# Changes to a minibinder against Coemansia ribonuclease H2 subunit B

The target is ribonuclease H2 subunit B from Coemansia.

Target sequence: MSSARKILVVPRQQSGSKLQQLRLPHPSTGELASFYADTQAETILEAATVDMKGKRSWLGDGWVVGDGSAALLTPIDPLFLYLGFLTKFTSAGEDKWKFVDIGALALETHGQMDGASLGVFLEMRGVLSRALETLCEVKEISADTQMVRIDSEKVLGWLRRKCDPARFPESLKSMIPPGMADEAAQRAKSREMALLVAEYLPEYWMKKVFDQFSVHDRECGLEQRVKAVAFDSPDSYALGVATPSMVVLKVEKPKTTKEKQLEKAAKKSKPITSFFQKKT

Starting binder: SALPFSVEKKSPGTLIFSLGDYEFIVDLKDAEDRKKAAKVLKFVRPTIADQLGLNDNFAVLFVREKLPDGTWDYISVPGGSSEEEIEDILEERA

In silico complex, binder last:
Amino acid sequence: MSSARKILVVPRQQSGSKLQQLRLPHPSTGELASFYADTQAETILEAATVDMKGKRSWLGDGWVVGDGSAALLTPIDPLFLYLGFLTKFTSAGEDKWKFVDIGALALETHGQMDGASLGVFLEMRGVLSRALETLCEVKEISADTQMVRIDSEKVLGWLRRKCDPARFPESLKSMIPPGMADEAAQRAKSREMALLVAEYLPEYWMKKVFDQFSVHDRECGLEQRVKAVAFDSPDSYALGVATPSMVVLKVEKPKTTKEKQLEKAAKKSKPITSFFQKKT
Amino acid sequence: SALPFSVEKKSPGTLIFSLGDYEFIVDLKDAEDRKKAAKVLKFVRPTIADQLGLNDNFAVLFVREKLPDGTWDYISVPGGSSEEEIEDILEERA
């Protein structure tokens, strides 16, 4: 199980949330990954791995705060988790999907993942309803019984909307070369969105998105690159991929005015290190 | 070398701030302890934000305890919080 995290870094909108850690299969890899849920708000955050080698912060008196047990939590559209789950467990051969009862499927698959986490996830009924409406064909057998199946046209429509260049995050606008004609800029934005969206897709759906947007790097995976981590709008959450999966490591530089001011503040205030005592 | 920072609940109304092998035991019902703790959290929050390349659009959650219902009890320090605001946050937890 993941280690206990003592420090979480979240978007400001999530500062008052009650978060519950979930261990669910990552929709791209199928491997158990850490997510955090606010079940009342029906929001899911993905825990991102942080590499902060070489970064240090001073408390004064020679003490340095380092890379503790910190995790960066970024929003993910929970429909990616449903799509990954259904894709994995409802295949009926090449390009075919079987009808299932979601509750029965959850029971059948309980032992192949963290069943408590799956149960909590399924209790977010608004997410479930949206997933069925957005991703599935629904066949009502009776008033109390629904059978559902992946509807490929609906899924592709949803993924195309995720890659709409109008949704391109402002924090990533530097990835689009300046001076492009409007049509070329829009296509470039859609391709970048497709790369981001593919980080949350099983290979089956990733290939379909890449074909649609003429992305031909089939083997890159979406290895993490320099990414902006700032969030500035609800649209970032709605995309489910607005946040990079990797934190940018800051380059070492000469002390800035801000760093000099922090050093002055540490010296002026009674050293906060004086509040700490060696553990016995 | 770098010292990891963490916050844990010791008992009702009492926190442990850990910095490597050092600790600060915080009595949340004591106003002076709340002021000292607020100074610590105010210093640590920008330090973490700078390390991660973050701005005021993020909050730092210092985890106190995992609860029986599977949720986490934590102290939230939003970007831009003053020492007084953090002290108020700590007082709510007393």

All structures and outcomes here are computed predictions, with no affinity measurements behind them.

## F17N

Binder Phe17, on strand 2, rests against target Phe276. With asparagine in its place, the mutant greatly underperforms the starting sequence in silico, and the change is dropped. No reliable pose emerges, but a small polar amide is probably a poor substitute for a ring in this hydrophobic contact.

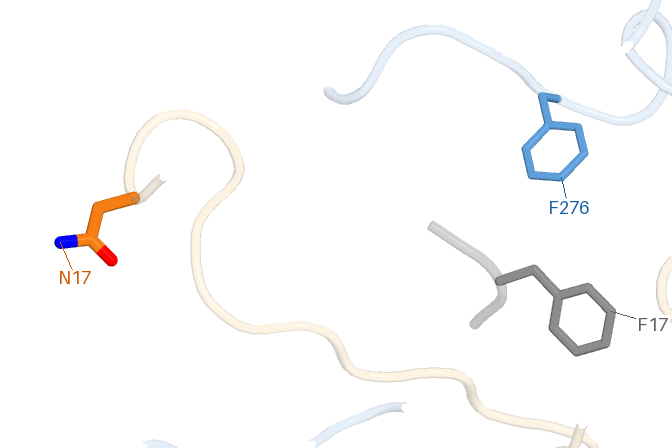
F17N is overlaid on the parent pose beside target Phe276, with the old side chain gray, the new one orange and target residues blue. Only one of the repeated predictions is pictured each time, with dashes for its possible hydrogen bonds; the text follows the consensus of the predictions, so the two can differ.

## E23I

Isoleucine replaces binder Glu23 on strand 3, which pairs its backbone with target Gln277 and lies against Lys279. This mutant also underperforms by a wide margin and is discarded. Its placement is uncertain; branching close to the backbone may fit badly here.

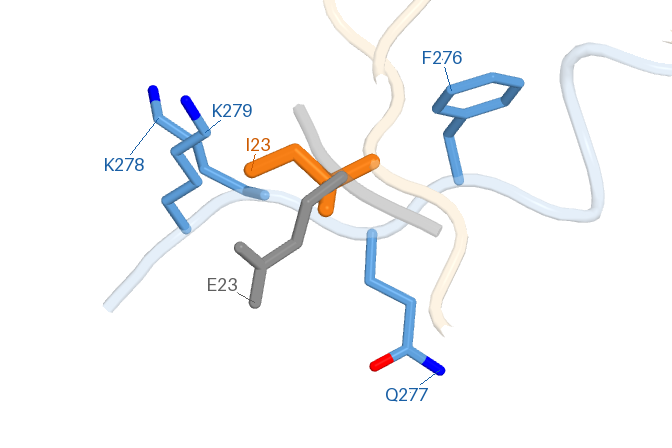
E23I is superimposed on the parent pose near target Phe276, Gln277, Lys278 and Lys279.

## L61I

On strand 4, binder Leu61 hydrogen-bonds backbone to backbone with target Leu8 and touches both Leu8 and Val10. The isoleucine mutant underperforms in silico, so leucine stays. The complex cannot be modelled with confidence. Since size and hydrophobicity are conserved, side-chain shape is the likely problem.

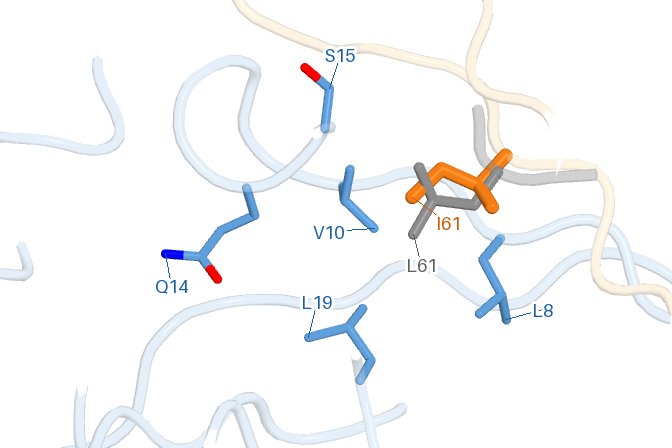
L61I is shown with target Leu8, Val10, Gln14, Ser15 and Leu19.

## F5S

Binder Phe5, on strand 1, only grazes target Ile7, Val65 and Phe276. Changed to serine, it gives a mutant that underperforms heavily and is set aside. There is no dependable pose, and such light contacts hardly explain the loss. The ring may instead support the binder's own fold.

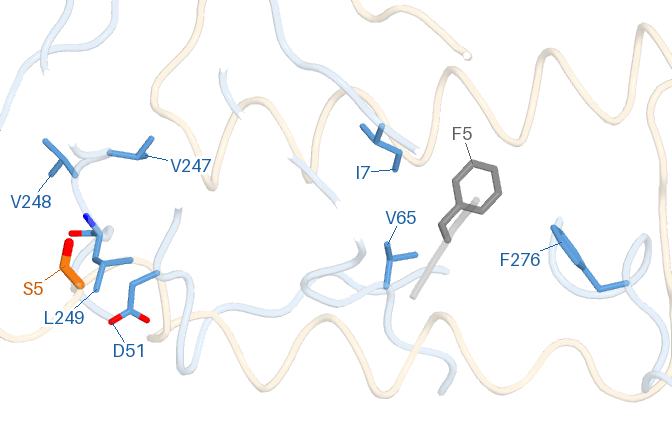
F5S is laid over the parent pose, with target residues including Ile7, Val65 and Phe276.

## F62P

This change puts proline into binder strand 4, where Phe62 meets target Ile7. In silico it falls far short of the parent sequence, which is retained. No trustworthy pose results. Proline lacks an amide hydrogen and restricts the backbone, so it probably distorts the strand that pairs with the target.

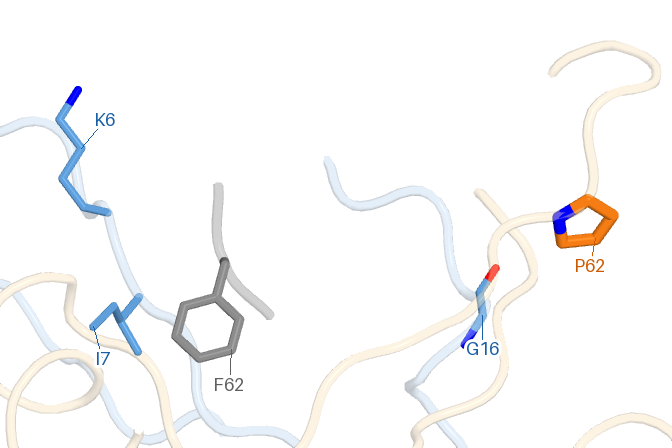
F62P is superimposed on the parent pose beside target Lys6, Ile7 and Gly16.

## K36L

In helix 1, binder Lys36 leans on target Phe275. The leucine mutant underperforms and is not kept. Leu36 still touches Phe275, while binder Ile48 gains target Val65 and binder Phe43 loses target Trp58. Lysine may suit this spot because it offers the ring an aliphatic stem while its charged tip stays in water.

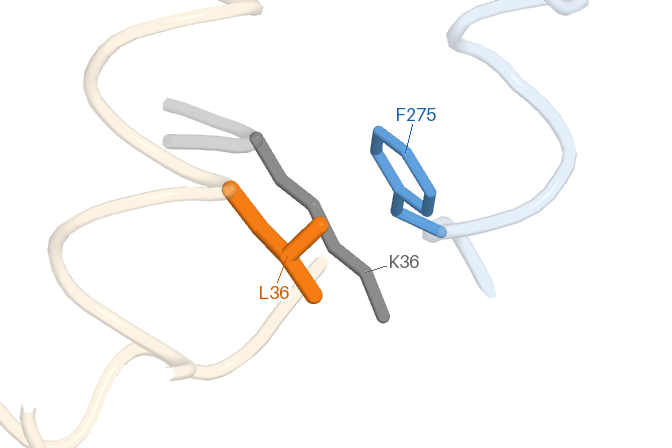
K36L is shown next to target Phe275.

## W72L

Leucine replaces binder Trp72 on strand 5, which contacts target Ala4 and Tyr36 and pairs its backbone with Leu19. The mutant strongly outperforms in silico and becomes the parent sequence.

Leu72 keeps the backbone pairing and the Tyr36 contact, and now nestles against Leu19 in place of Ala4. Binder Lys66 gains a hydrogen bond to target Gln21, the backbone of binder Asp69 bonds to target Gln20, and binder Phe58 reaches target Met246. The salt bridge from binder Glu8 to target Lys6 is lost. The smaller hydrophobe plausibly lets this edge of the binder settle closer to the target strand.

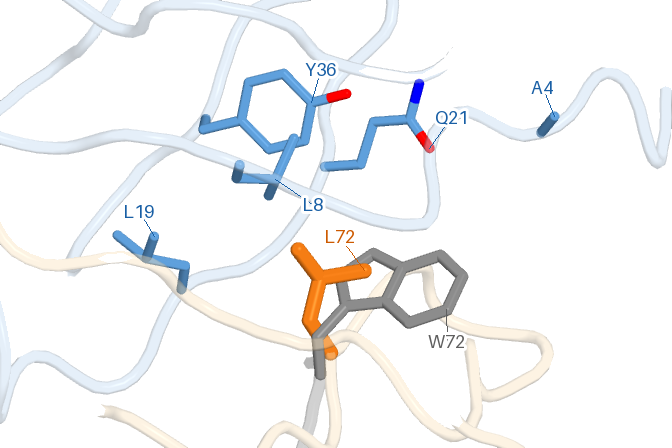
W72L is shown among target Ala4, Leu8, Leu19, Gln21 and Tyr36.

## F58M

Binder Phe58, on strand 4, sits among target Val9, Val10, Pro11, Leu72, Met246 and Val247. With methionine here, the mutant underperforms markedly, so the ring stays. Met58 holds only Val9, Val10 and Pro11, and the binder shifts, breaking the backbone pairing of its Leu3 with target Val64. A flexible chain seems unable to fill this broad hydrophobic site as a ring does.

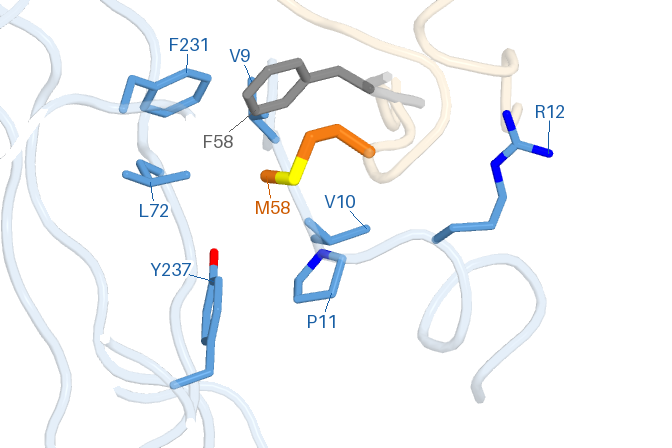
F58M is shown with target residues including Val9, Val10, Pro11 and Leu72.

## Y22W

Tryptophan takes the place of binder Tyr22, which runs alongside target Phe276, Gln277 and Lys278 from strand 3. The mutant roughly matches the parent sequence in silico and is not adopted. Trp22 keeps those neighbors and adds target Trp63, so extra ring surface apparently buys little.

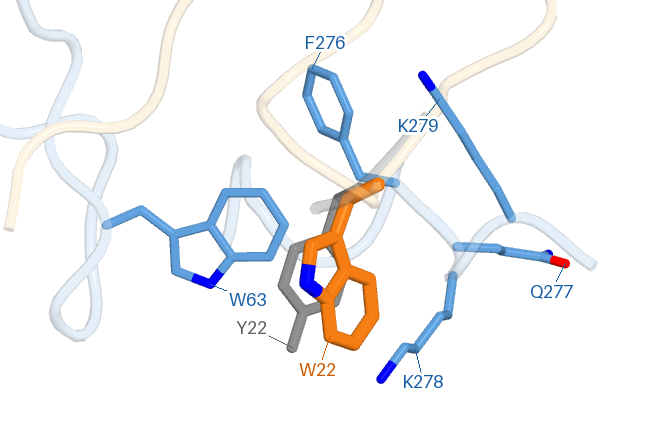
Y22W appears beside target Trp63 and Phe276 through Lys279.

## G53L

Binder Gly53, a loop residue with no persistent target contact, becomes leucine. The mutant underperforms severely, and glycine is retained. Leu53 finds no steady partner either, but the pose moves. Binder Ile48 picks up target Val50 and Leu72, while binder Ala2 and Leu3 lose their contact and backbone pairing, respectively, with target Val64. The loop may need a conformation that glycine adopts more easily.

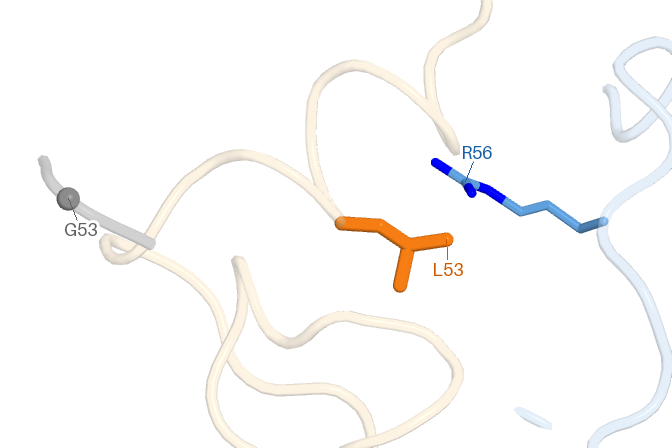
G53L is shown near target Arg56, with the parent binder overlaid on the new pose.

## Y22D

Aspartate now replaces binder Tyr22 against target Phe276, Gln277 and Lys278. Performance in silico is about level, and the parent sequence stands. Asp22 touches the same residues, and binder Phe5 gains backbone pairing with target Val64 as binder Gly20 loses its bond to target Lys279. With both tryptophan and aspartate tolerated, side-chain identity appears to matter little here.

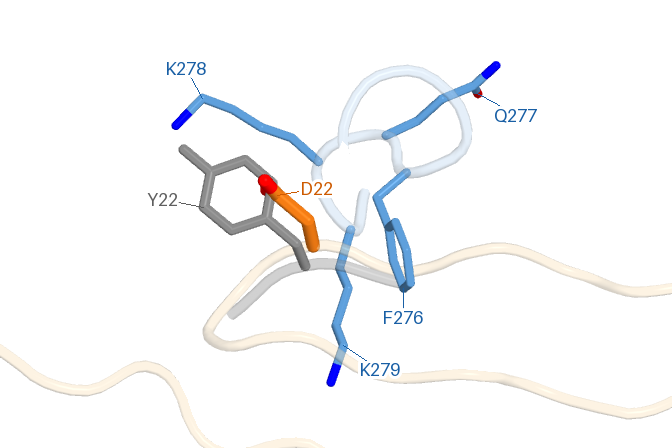
Y22D is shown with target Phe276 through Lys279.

## E23D

This change shortens binder Glu23, the backbone partner of target Gln277 and neighbor of Lys279. The mutant performs on a par with the parent sequence and is not carried forward. Asp23 preserves both interactions and adds a salt bridge to Lys279, which may be too exposed to water to contribute much.

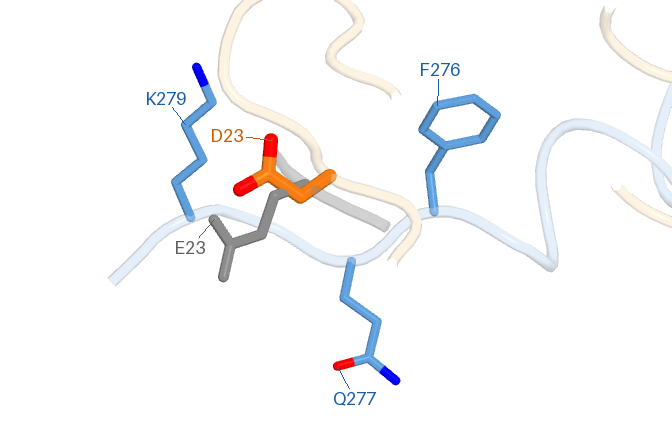
E23D appears with target Phe276, Gln277 and Lys279.

## P46D

Binder Pro46 lies in helix 1 and makes no lasting contact with the target. The aspartate mutant outperforms in silico, and this change joins W72L in the parent sequence.

Asp46 has no steady target contact either. Elsewhere, binder Gln51 gains target Met52 and Lys55, and binder Thr71 gains target Leu19, while binder Ile48, Leu52 and Leu54 lose target Ile7, Met52 and Val9, respectively. The benefit is presumably indirect, perhaps because removing proline relaxes the helix.

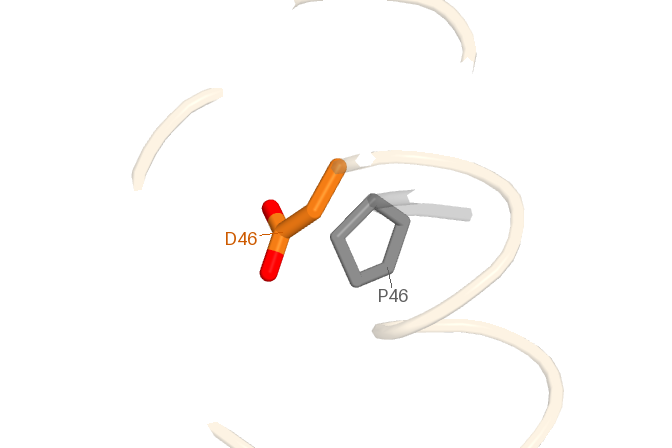
P46D is shown with no target residue near enough to draw.

## F43H

Histidine replaces binder Phe43, which reaches from helix 1 to target Trp58, Leu59 and Ile272. The two sequences are comparable in silico, and phenylalanine stays. His43 retains only Ile272. The contacts do not explain why losing the others costs so little.

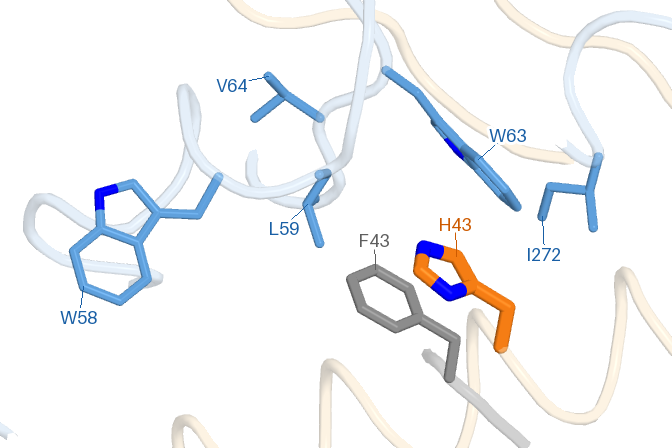
F43H is shown among target Trp58, Leu59, Trp63, Val64 and Ile272.

## E23F

Binder Glu23, still paired with target Gln277 and touching Lys279, becomes phenylalanine. The mutant is roughly even with the parent sequence, which is kept. Phe23 preserves the backbone pairing and spreads over target Gln277, Lys278 and Lys279. Charge therefore seems dispensable, and branching next to the backbone remains a possible explanation for isoleucine's result, although that change was made in an earlier parent.

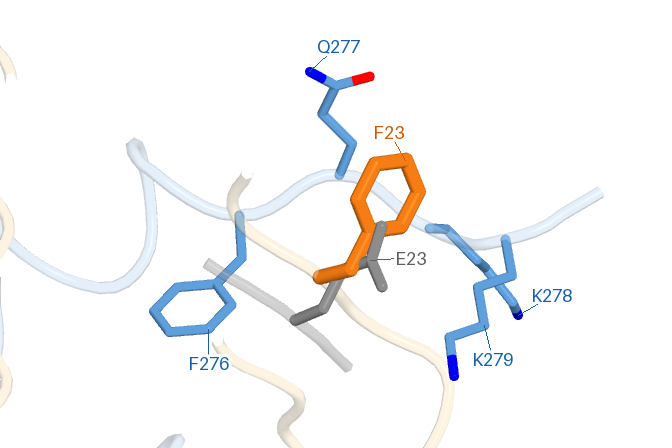
E23F is shown alongside target Phe276 through Lys279.

## The design with W72L and P46D

The best design carries these two changes. It far outperforms the starting binder in silico, and its interface is predicted with confidence.

Final binder: SALPFSVEKKSPGTLIFSLGDYEFIVDLKDAEDRKKAAKVLKFVRDTIADQLGLNDNFAVLFVREKLPDGTLDYISVPGGSSEEEIEDILEERA

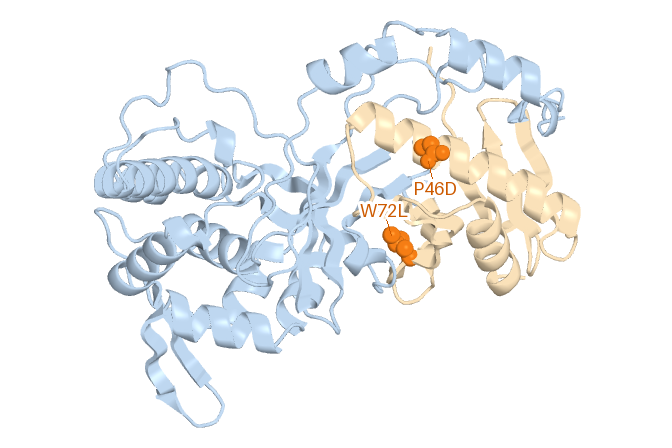
The final complex is shown with the target pale blue, the binder pale orange and the side chains changed by W72L and P46D as orange spheres.

## What this target wants

The predictions favor backbone pairing supported by well-fitted hydrophobic side chains. Binder Ala59, Leu61 and Val63 pair with target Val10, Leu8 and Lys6. On this binder strand, leucine is preferred to isoleucine at 61 and phenylalanine to proline at 62. Phenylalanine also beats methionine at 58, although it is not among the final model's contacts. At binder position 72, next to target Leu19 and Tyr36, leucine is much preferred to tryptophan.

Target Phe275 and Phe276 are covered by a patch that includes binder Phe17, Leu19, Phe24, Lys36 and Val40, where the predictions favor keeping the ring at 17 and lysine at 36. Binder positions 22 and 23 are more permissive, apart from isoleucine at 23, and 43 accepts histidine. Away from the main contacts, they favor keeping binder Phe5 and Gly53 and having aspartate rather than proline at 46, probably because these positions shape the binder itself.